The target is a bacterial DUF4325 domain-containing protein.

Target sequence: MRLNSMTVKISIASDFSRHPAGRVIADGPFSGESFRKKFLEPPIKNDKHITIDLDGTRGYGSSFLEEAFGGLIREGFLPERVKELITFKASDQSLIQEILEYIDDAGK

Starting binder: MLSERAREALLRILEEKGFGDDLDAVAYYVERYLRPPRRRERVAYDLYVILMWRAREKGLDISEEEIEELVGELIRRAEEIEGR

Predicted structure:
């Protein structure tokens, strides 16, 4: 077995949904809660670095973004640690800034 | 929070289109649109996708264009009531 995956790579569009939207699982299968629980919490609990590619979706719901990323803080992860472990890739830098603001706002 | 009057108006629209049991979810996203966190277009996108998914789950014969029109109608009606 090779120890070659200290970084988990995730494409939201390819690995999760081209239509990430909604806050909770009751809103639908591609909600922020669903993404957080399936793709973010497991690697973060194991101190793995994550690279998230945000390109390729048809859009993002604001509640999706806030629950997926701000929800990590509510689950008990520290904002500074989350920002250390997650690297975002996007053609739209304002989207990255918006996500970082949700993380910071949830810590207040 | 949306007023009782606004919630009643949204319910009438929703019942007419087959979404009568979705009022609580719809009202949440409509209120967020009226007081948006960052970009109201992202809130409208949440609502659009949720209604598309609920329509498919219910087996409703409603097009994406009709869902877009419904989202607009819900928001417009709530703005009229809450905006005075």
């Amino acid at each position: 077995m090779r120890l070659n995956s200290m970084t988990v790579k995730i494409s939201i569009a390819s690995d999760f949904s081209r239509h990430p939207a909604g806050r909770v699982i009751a809103d639908g299968p591609f909600s922020g809660e669903s993404f957080r629980k399936k793709f973010l919490e497991p690697p973060i609990k194991n101190d793995k670095h994550i690279t998230i590619d945000l390109d390729g979706t048809r859009g993002y719901g604001s509640s999706f973004l806030e629950e997926a990323f701000g929800g990590l803080i509510r689950e008990g992860f520290l904002p500074e640690r989350v920002k250390e472990l997650i690297t975002f890739k996007a053609s739209d830098q304002s989207l990255i800034q918006e996500i970082l603001e949700y993380i910071d706002d949830a810590g207040k | 929070m949306l007023s009782e009057r606004a919630r009643e108006a949204l319910l009438r629209i929703l019942e007419e289109k087959g979404f009568g049991d979705d009022l609580d979810a719809v009202a949440y996203y409509v209120e967020r649109y009226l007081r948006p966190p960052r970009r109201r277009e992202r809130v409208a996108y949440d609502l659009y996708v949720i209604l598309m998914w609920r329509a498919r789950e219910k087996g409703l014969d409603i097009s994406e264009e009709e869902i877009e029109e419904l989202v607009g109608e819900l928001i417009r009606r709530a703005e009229e009531i809450e905006g005075r």

All structures and outcomes here were computed, and no affinity was measured.

## Design 1: P37K/V43E

The P37K/V43E variant was predicted to bind far less strongly than the starting design. Binder P37, in a loop, and V43, in helix 3, had only grazed target S62, with P37 also brushing Y102. The variant could not be placed reliably, which such faint contacts do not explain.

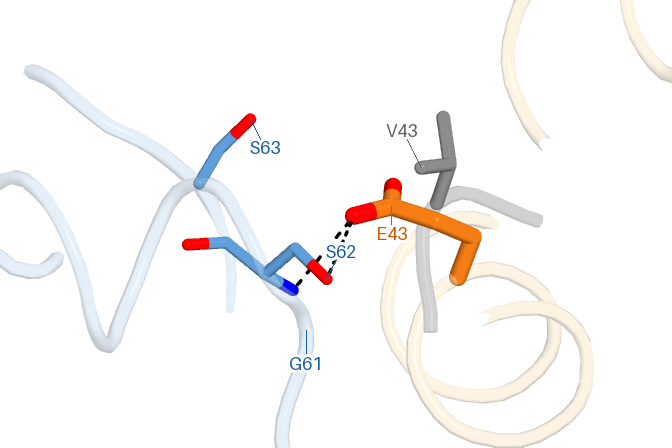
V43E near target G61, S62 and S63, with the old side chain gray, the new one orange and target residues blue. Each close-up shows one of several predicted models, with close polar atoms joined by dashes; only those that persist from model to model count as bonds in the text.

## Design 2: Y29H/I50Y

With Y29H/I50Y, the modelled grip loosened greatly. Y29, in binder helix 2, had packed against target D27 and S63 and hydrogen-bonded to D27 and the R23 backbone. Histidine, perhaps too short, held no lasting contact. In helix 3, binder I50 had rested on target G22 and D27, whereas the bulkier tyrosine only skimmed D27.

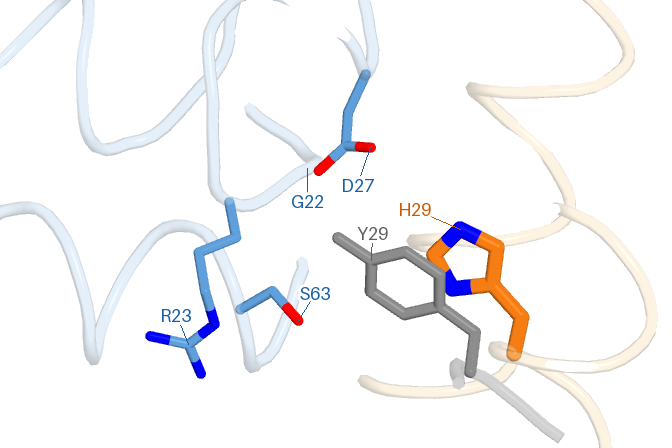
Y29H beside target G22, R23, D27 and S63.

## Design 3: Y29V/D46E

Predicted binding for Y29V/D46E was weaker than for the starting design. Valine lost the tyrosine's hydrogen bonds and only brushed target S63. Binder D46, in helix 3, had hydrogen-bonded to the backbone of target G22, S62 and S63, a natural site for a carboxylate. Glutamate kept those bonds and reached F64 too, so the missing tyrosine may have been the greater cost, though the swaps were not separated.

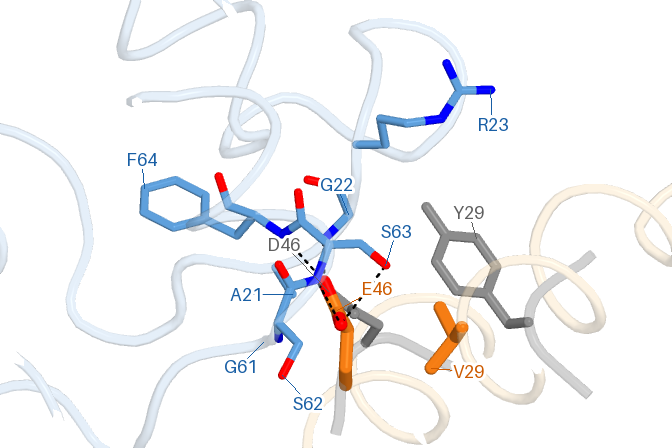
D46E and Y29V among target A21 to R23 and G61 to F64.

## Design 4: F19L/I50V

F19L/I50V seemed to enhance predicted affinity, and this became the best design so far. Binder loop position 19 had no persistent target contact with either side chain. V50 stayed on target D27 but gave up G22, while binder Y29 shifted its packing from S63 to G22. The smaller valine may have made room for the tyrosine, although an indirect effect of L19 was also possible.

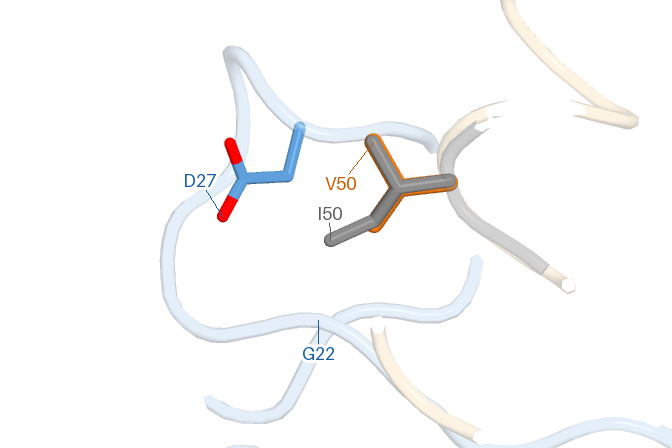
I50V next to target G22 and D27.

## Design 5: P37R/D46L

Against the best design so far, P37R/D46L was computed to be strongly negative for binding. No dependable pose emerged. Binder P37 had contributed little directly, but leucine could accept none of the hydrogen bonds that D46 took from the target backbone, probably leaving those groups without a partner.

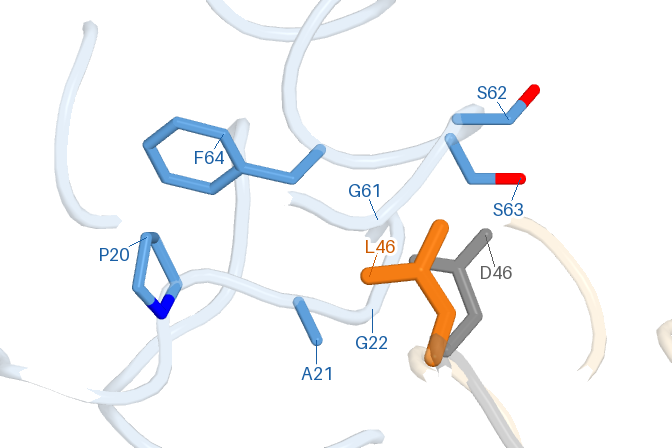
D46L laid onto the earlier design's pose, with target P20 to G22 and G61 to F64.

## Design 6: A25L/D46T

In this binder, A25L/D46T sharply reduced predicted binding. A25, in helix 2, had just touched target D27, and the variant's placement was too uncertain to show what leucine did there. Threonine is polar but uncharged and branched, so it probably could not replace the aspartate against target G22, S62 and S63.

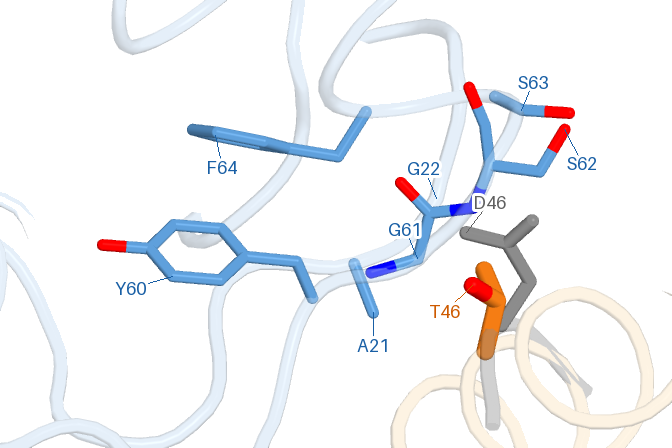
D46T superposed on the earlier design's pose, with target A21, G22 and Y60 to F64.

## Design 7: R42Q/D46E

The R42Q/D46E variant was expected to bind much less strongly than the best design so far. Binder R42, in helix 3, had formed a salt bridge with target E98 and a backbone-to-backbone hydrogen bond with S62. Neutral glutamine lost both and lay against target G59 and Y60. Binder E46 bonded to the G22 and F64 backbone but no longer to that of S62 or S63, suggesting that the helix had shifted.

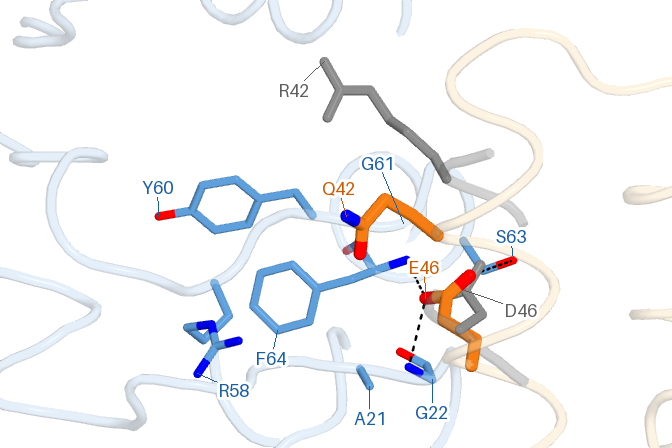
D46E and R42Q with target A21, G22, R58, Y60, G61, S63 and F64.

## Design 8: Y28E/Y29Q

Y28E/Y29Q left the predicted grip far looser. Binder Y28 had packed against and hydrogen-bonded to target R23, while Y29 covered G22 and D27. Glutamate might in principle pair with R23, but no convincing complex formed. Flexible polar side chains were probably poor substitutes for the rings on helix 2.

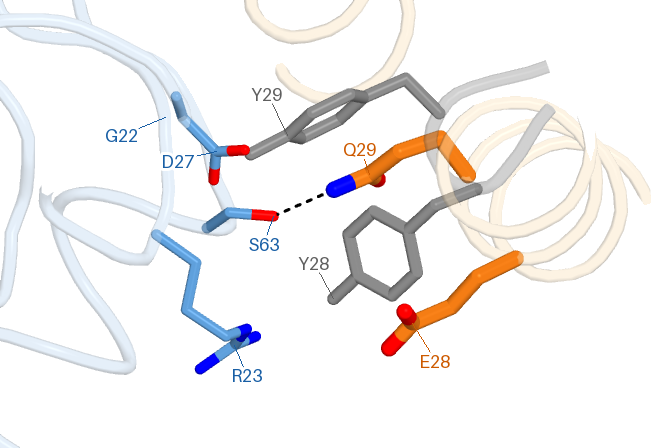
Y29Q and Y28E facing target G22, R23, D27 and S63.

## Design 9: V43Q/D46N

For V43Q/D46N, modelled binding fell well below that of the best design so far. Binder V43 had been marginal to the interface. Asparagine has nearly the shape of D46, but loses the charge and trades an acceptor oxygen for a donor group. The lack of a reliable pose suggested that the target site needed a carboxylate, though V43Q may have contributed.

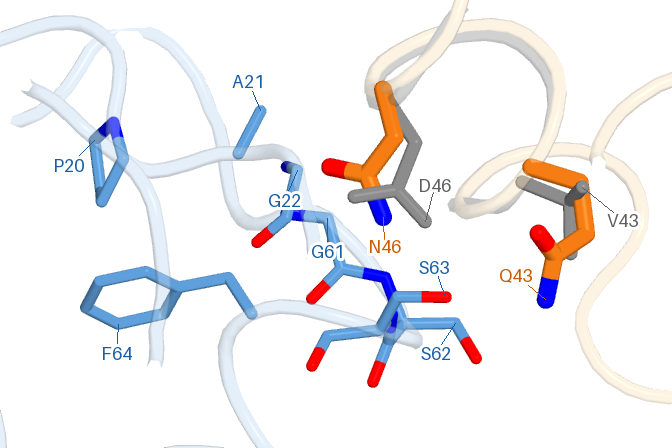
D46N and V43Q laid onto the earlier design's pose, with target P20 to G22 and G61 to F64.

## Design 10: Y45A/R54F

Y45A/R54F appeared to diminish predicted affinity greatly. Binder Y45, in helix 3, had hydrogen-bonded to target H19 and lain across A21, G59 and Y60; alanine just reached A21. Farther along, binder R54 had a salt bridge to target D27 and a hydrogen bond to the A26 backbone, whereas phenylalanine merely packed against D27. Either loss could have mattered.

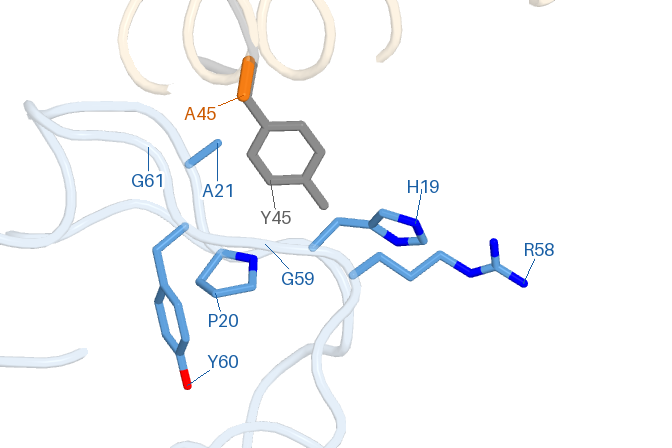
Y45A against target H19 to A21 and R58 to G61.

## Design 11: Y29R/D46N

The computed effect of Y29R/D46N on binding was heavily negative relative to the best design so far. Arginine might have paired with target D27, but the binder found no trustworthy position. The swaps removed both the ring over target G22 and the carboxylate bonded to its backbone, probably undermining the same patch.

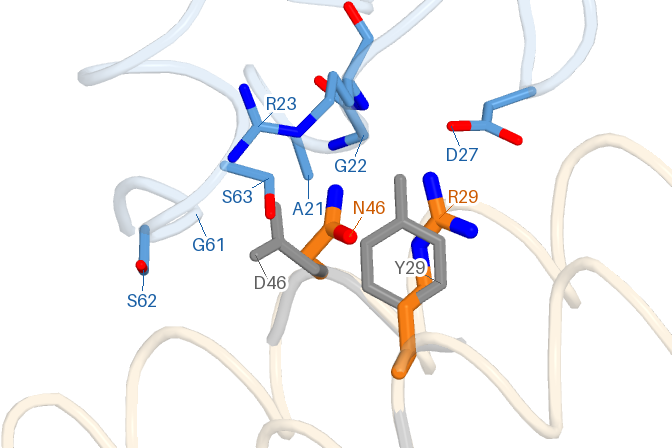
D46N and Y29R superposed on the earlier design's pose, with target A21 to R23, D27 and G61 to S63.

## Design 12: P36R/R54K

P36R/R54K boosted predicted binding, and both swaps were carried forward. Neither had an obvious direct benefit: binder position 36 made no steady contact before or after, and K54 only grazed target A26, losing the bridge to D27.

Nearby in the binder loop, however, R39 now packed against target E98, formed a salt bridge with E101 and hydrogen-bonded to Y102, while binder R38 let go of E98, Y102 and D105. Replacing the proline may have freed the loop to present a better-placed arginine to this acidic surface.

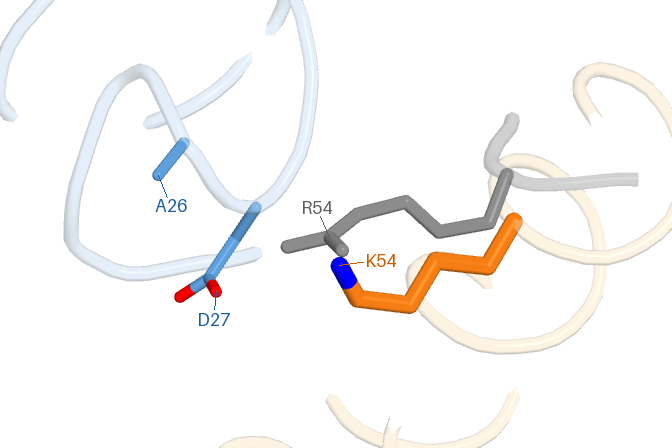
R54K beside target A26 and D27.

## Design 13: D46I/W53M

The D46I/W53M variant was predicted to bind far more weakly than the best design so far. Its pose was unresolved. Isoleucine offered the target backbone no hydrogen bonds, and methionine lacked the broad face with which binder W53, in helix 3, had covered target D27, G28 and P29. Both changes plausibly hurt.

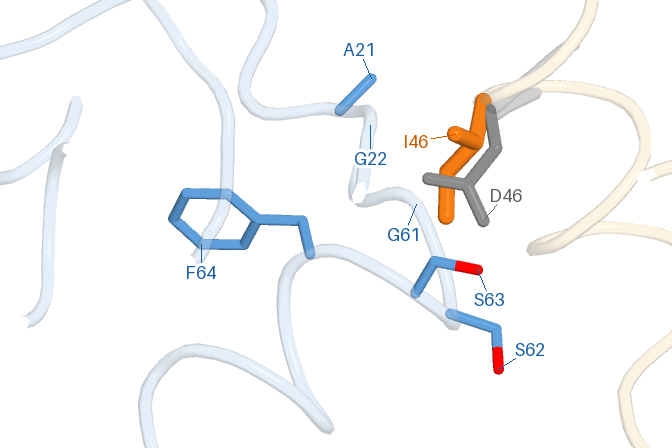
D46I laid onto the earlier design's pose, with target A21, G22 and G61 to F64.

## Design 14: Y45R/V50S

After Y45R/V50S, the modelled grip slackened considerably. No credible pose remained. Arginine put a flexible, charged chain where the binder's ring had lain on target A21, G59 and Y60, and serine reduced the nonpolar surface that V50 had presented to target D27. Both sites may prefer nonpolar packing.

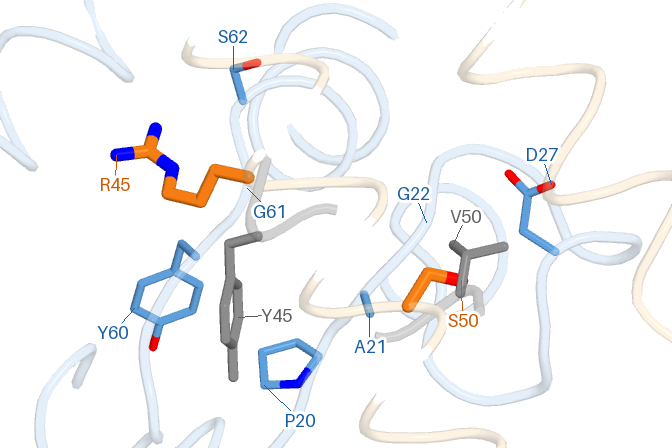
Y45R and V50S with target P20 to G22, D27 and Y60 to S62.

## Design 15: R32A/Y45G

Predicted binding of R32A/Y45G was much weaker than that of the best design so far. Binder R32, in helix 2, had hydrogen-bonded to target S62 and S63 despite sitting near the like charge of R23. Alanine could not supply those bonds, and glycine removed the ring at binder position 45 and may have destabilized helix 3. The complex could not be modelled with confidence.

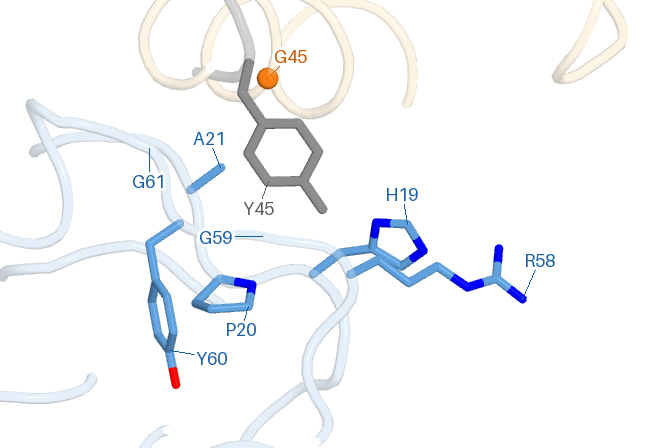
Y45G opposite target H19 to A21 and R58 to G61.

## Design 16: R42K/Y45F

R42K/Y45F seemed to raise predicted affinity, making this the best design so far. Binder K42 kept the salt bridge to target E98 and the backbone bond to S62, and added packing against Y60 and L65. Binder F45 lost the hydrogen bond to target H19 but packed against it and R58, as well as A21, G59 and Y60. Binder K54 also gained a salt bridge to target D27. Charge at 42 and a ring at 45 thus appeared to be the useful features, though neither swap could be credited alone.

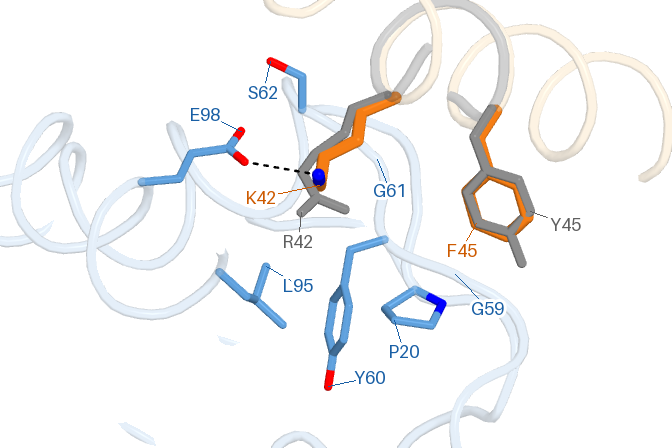
R42K and Y45F with target P20, G59 to S62, L95 and E98.

## Design 17: K42P/V49L

Compared with the best design so far, K42P/V49L was computed to be markedly negative for binding. The pose became uncertain. Proline removed the charge facing target E98 and may have distorted the binder backbone that bonded to S62. Leucine may also have crowded target H19 and A21, where binder V49 had packed.

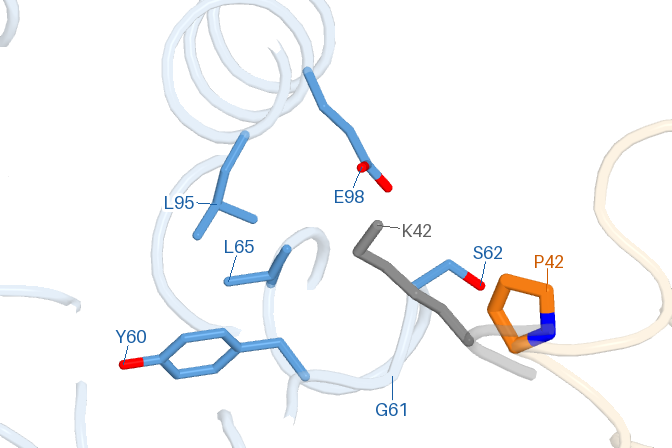
K42P near target Y60 to S62, L65, L95 and E98.

## The overall best design

Design 16 was the best, carrying F19L/P36R/R42K/Y45F/I50V/R54K. It had a confidently modelled interface and was predicted to bind far better than the starting design.

Final binder: MLSERAREALLRILEEKGLGDDLDAVAYYVERYLRRPRRREKVAFDLYVVLMWKAREKGLDISEEEIEELVGELIRRAEEIEGR

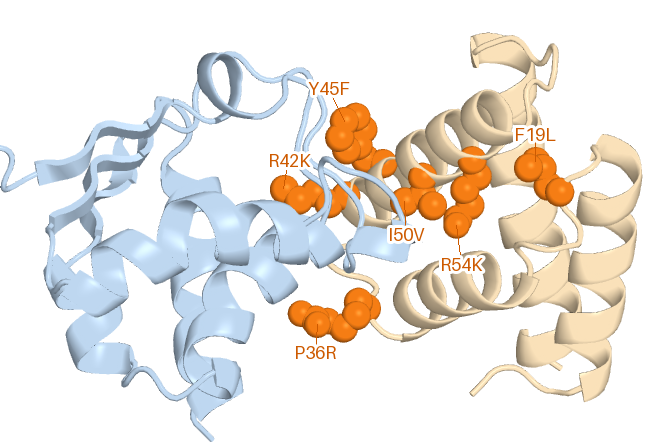
The whole final complex, with the target pale blue, the binder pale orange and side chains that differ from the start as orange spheres.

## What the target wants

Swaps always came in pairs, so these preferences are inferences. Most consistently, the predictions favored aspartate at binder position 46, bonded to the backbone of target G22 and S62 to F64. Every design with a neutral residue there lost its pose, and those with glutamate kept a pose but still fared worse.

The predictions also favored an aromatic ring at binder 45 over target H19, A21 and R58 to Y60, with no need for a hydroxyl, and tyrosine at binder 29 against target G22, R23 and D27. Positive charge suited binder 42 and 39, facing target E98 and E101, and binder 54, near target D27. Compact valines at binder 49 and 50 completed the packing, with Y28, R32 and W53 retained around them.

The changes to avoid, on these predictions, are replacing binder D46 or Y29, removing the ring at 45 or the charge at 42, and putting a bulky aromatic or a small polar residue at 50.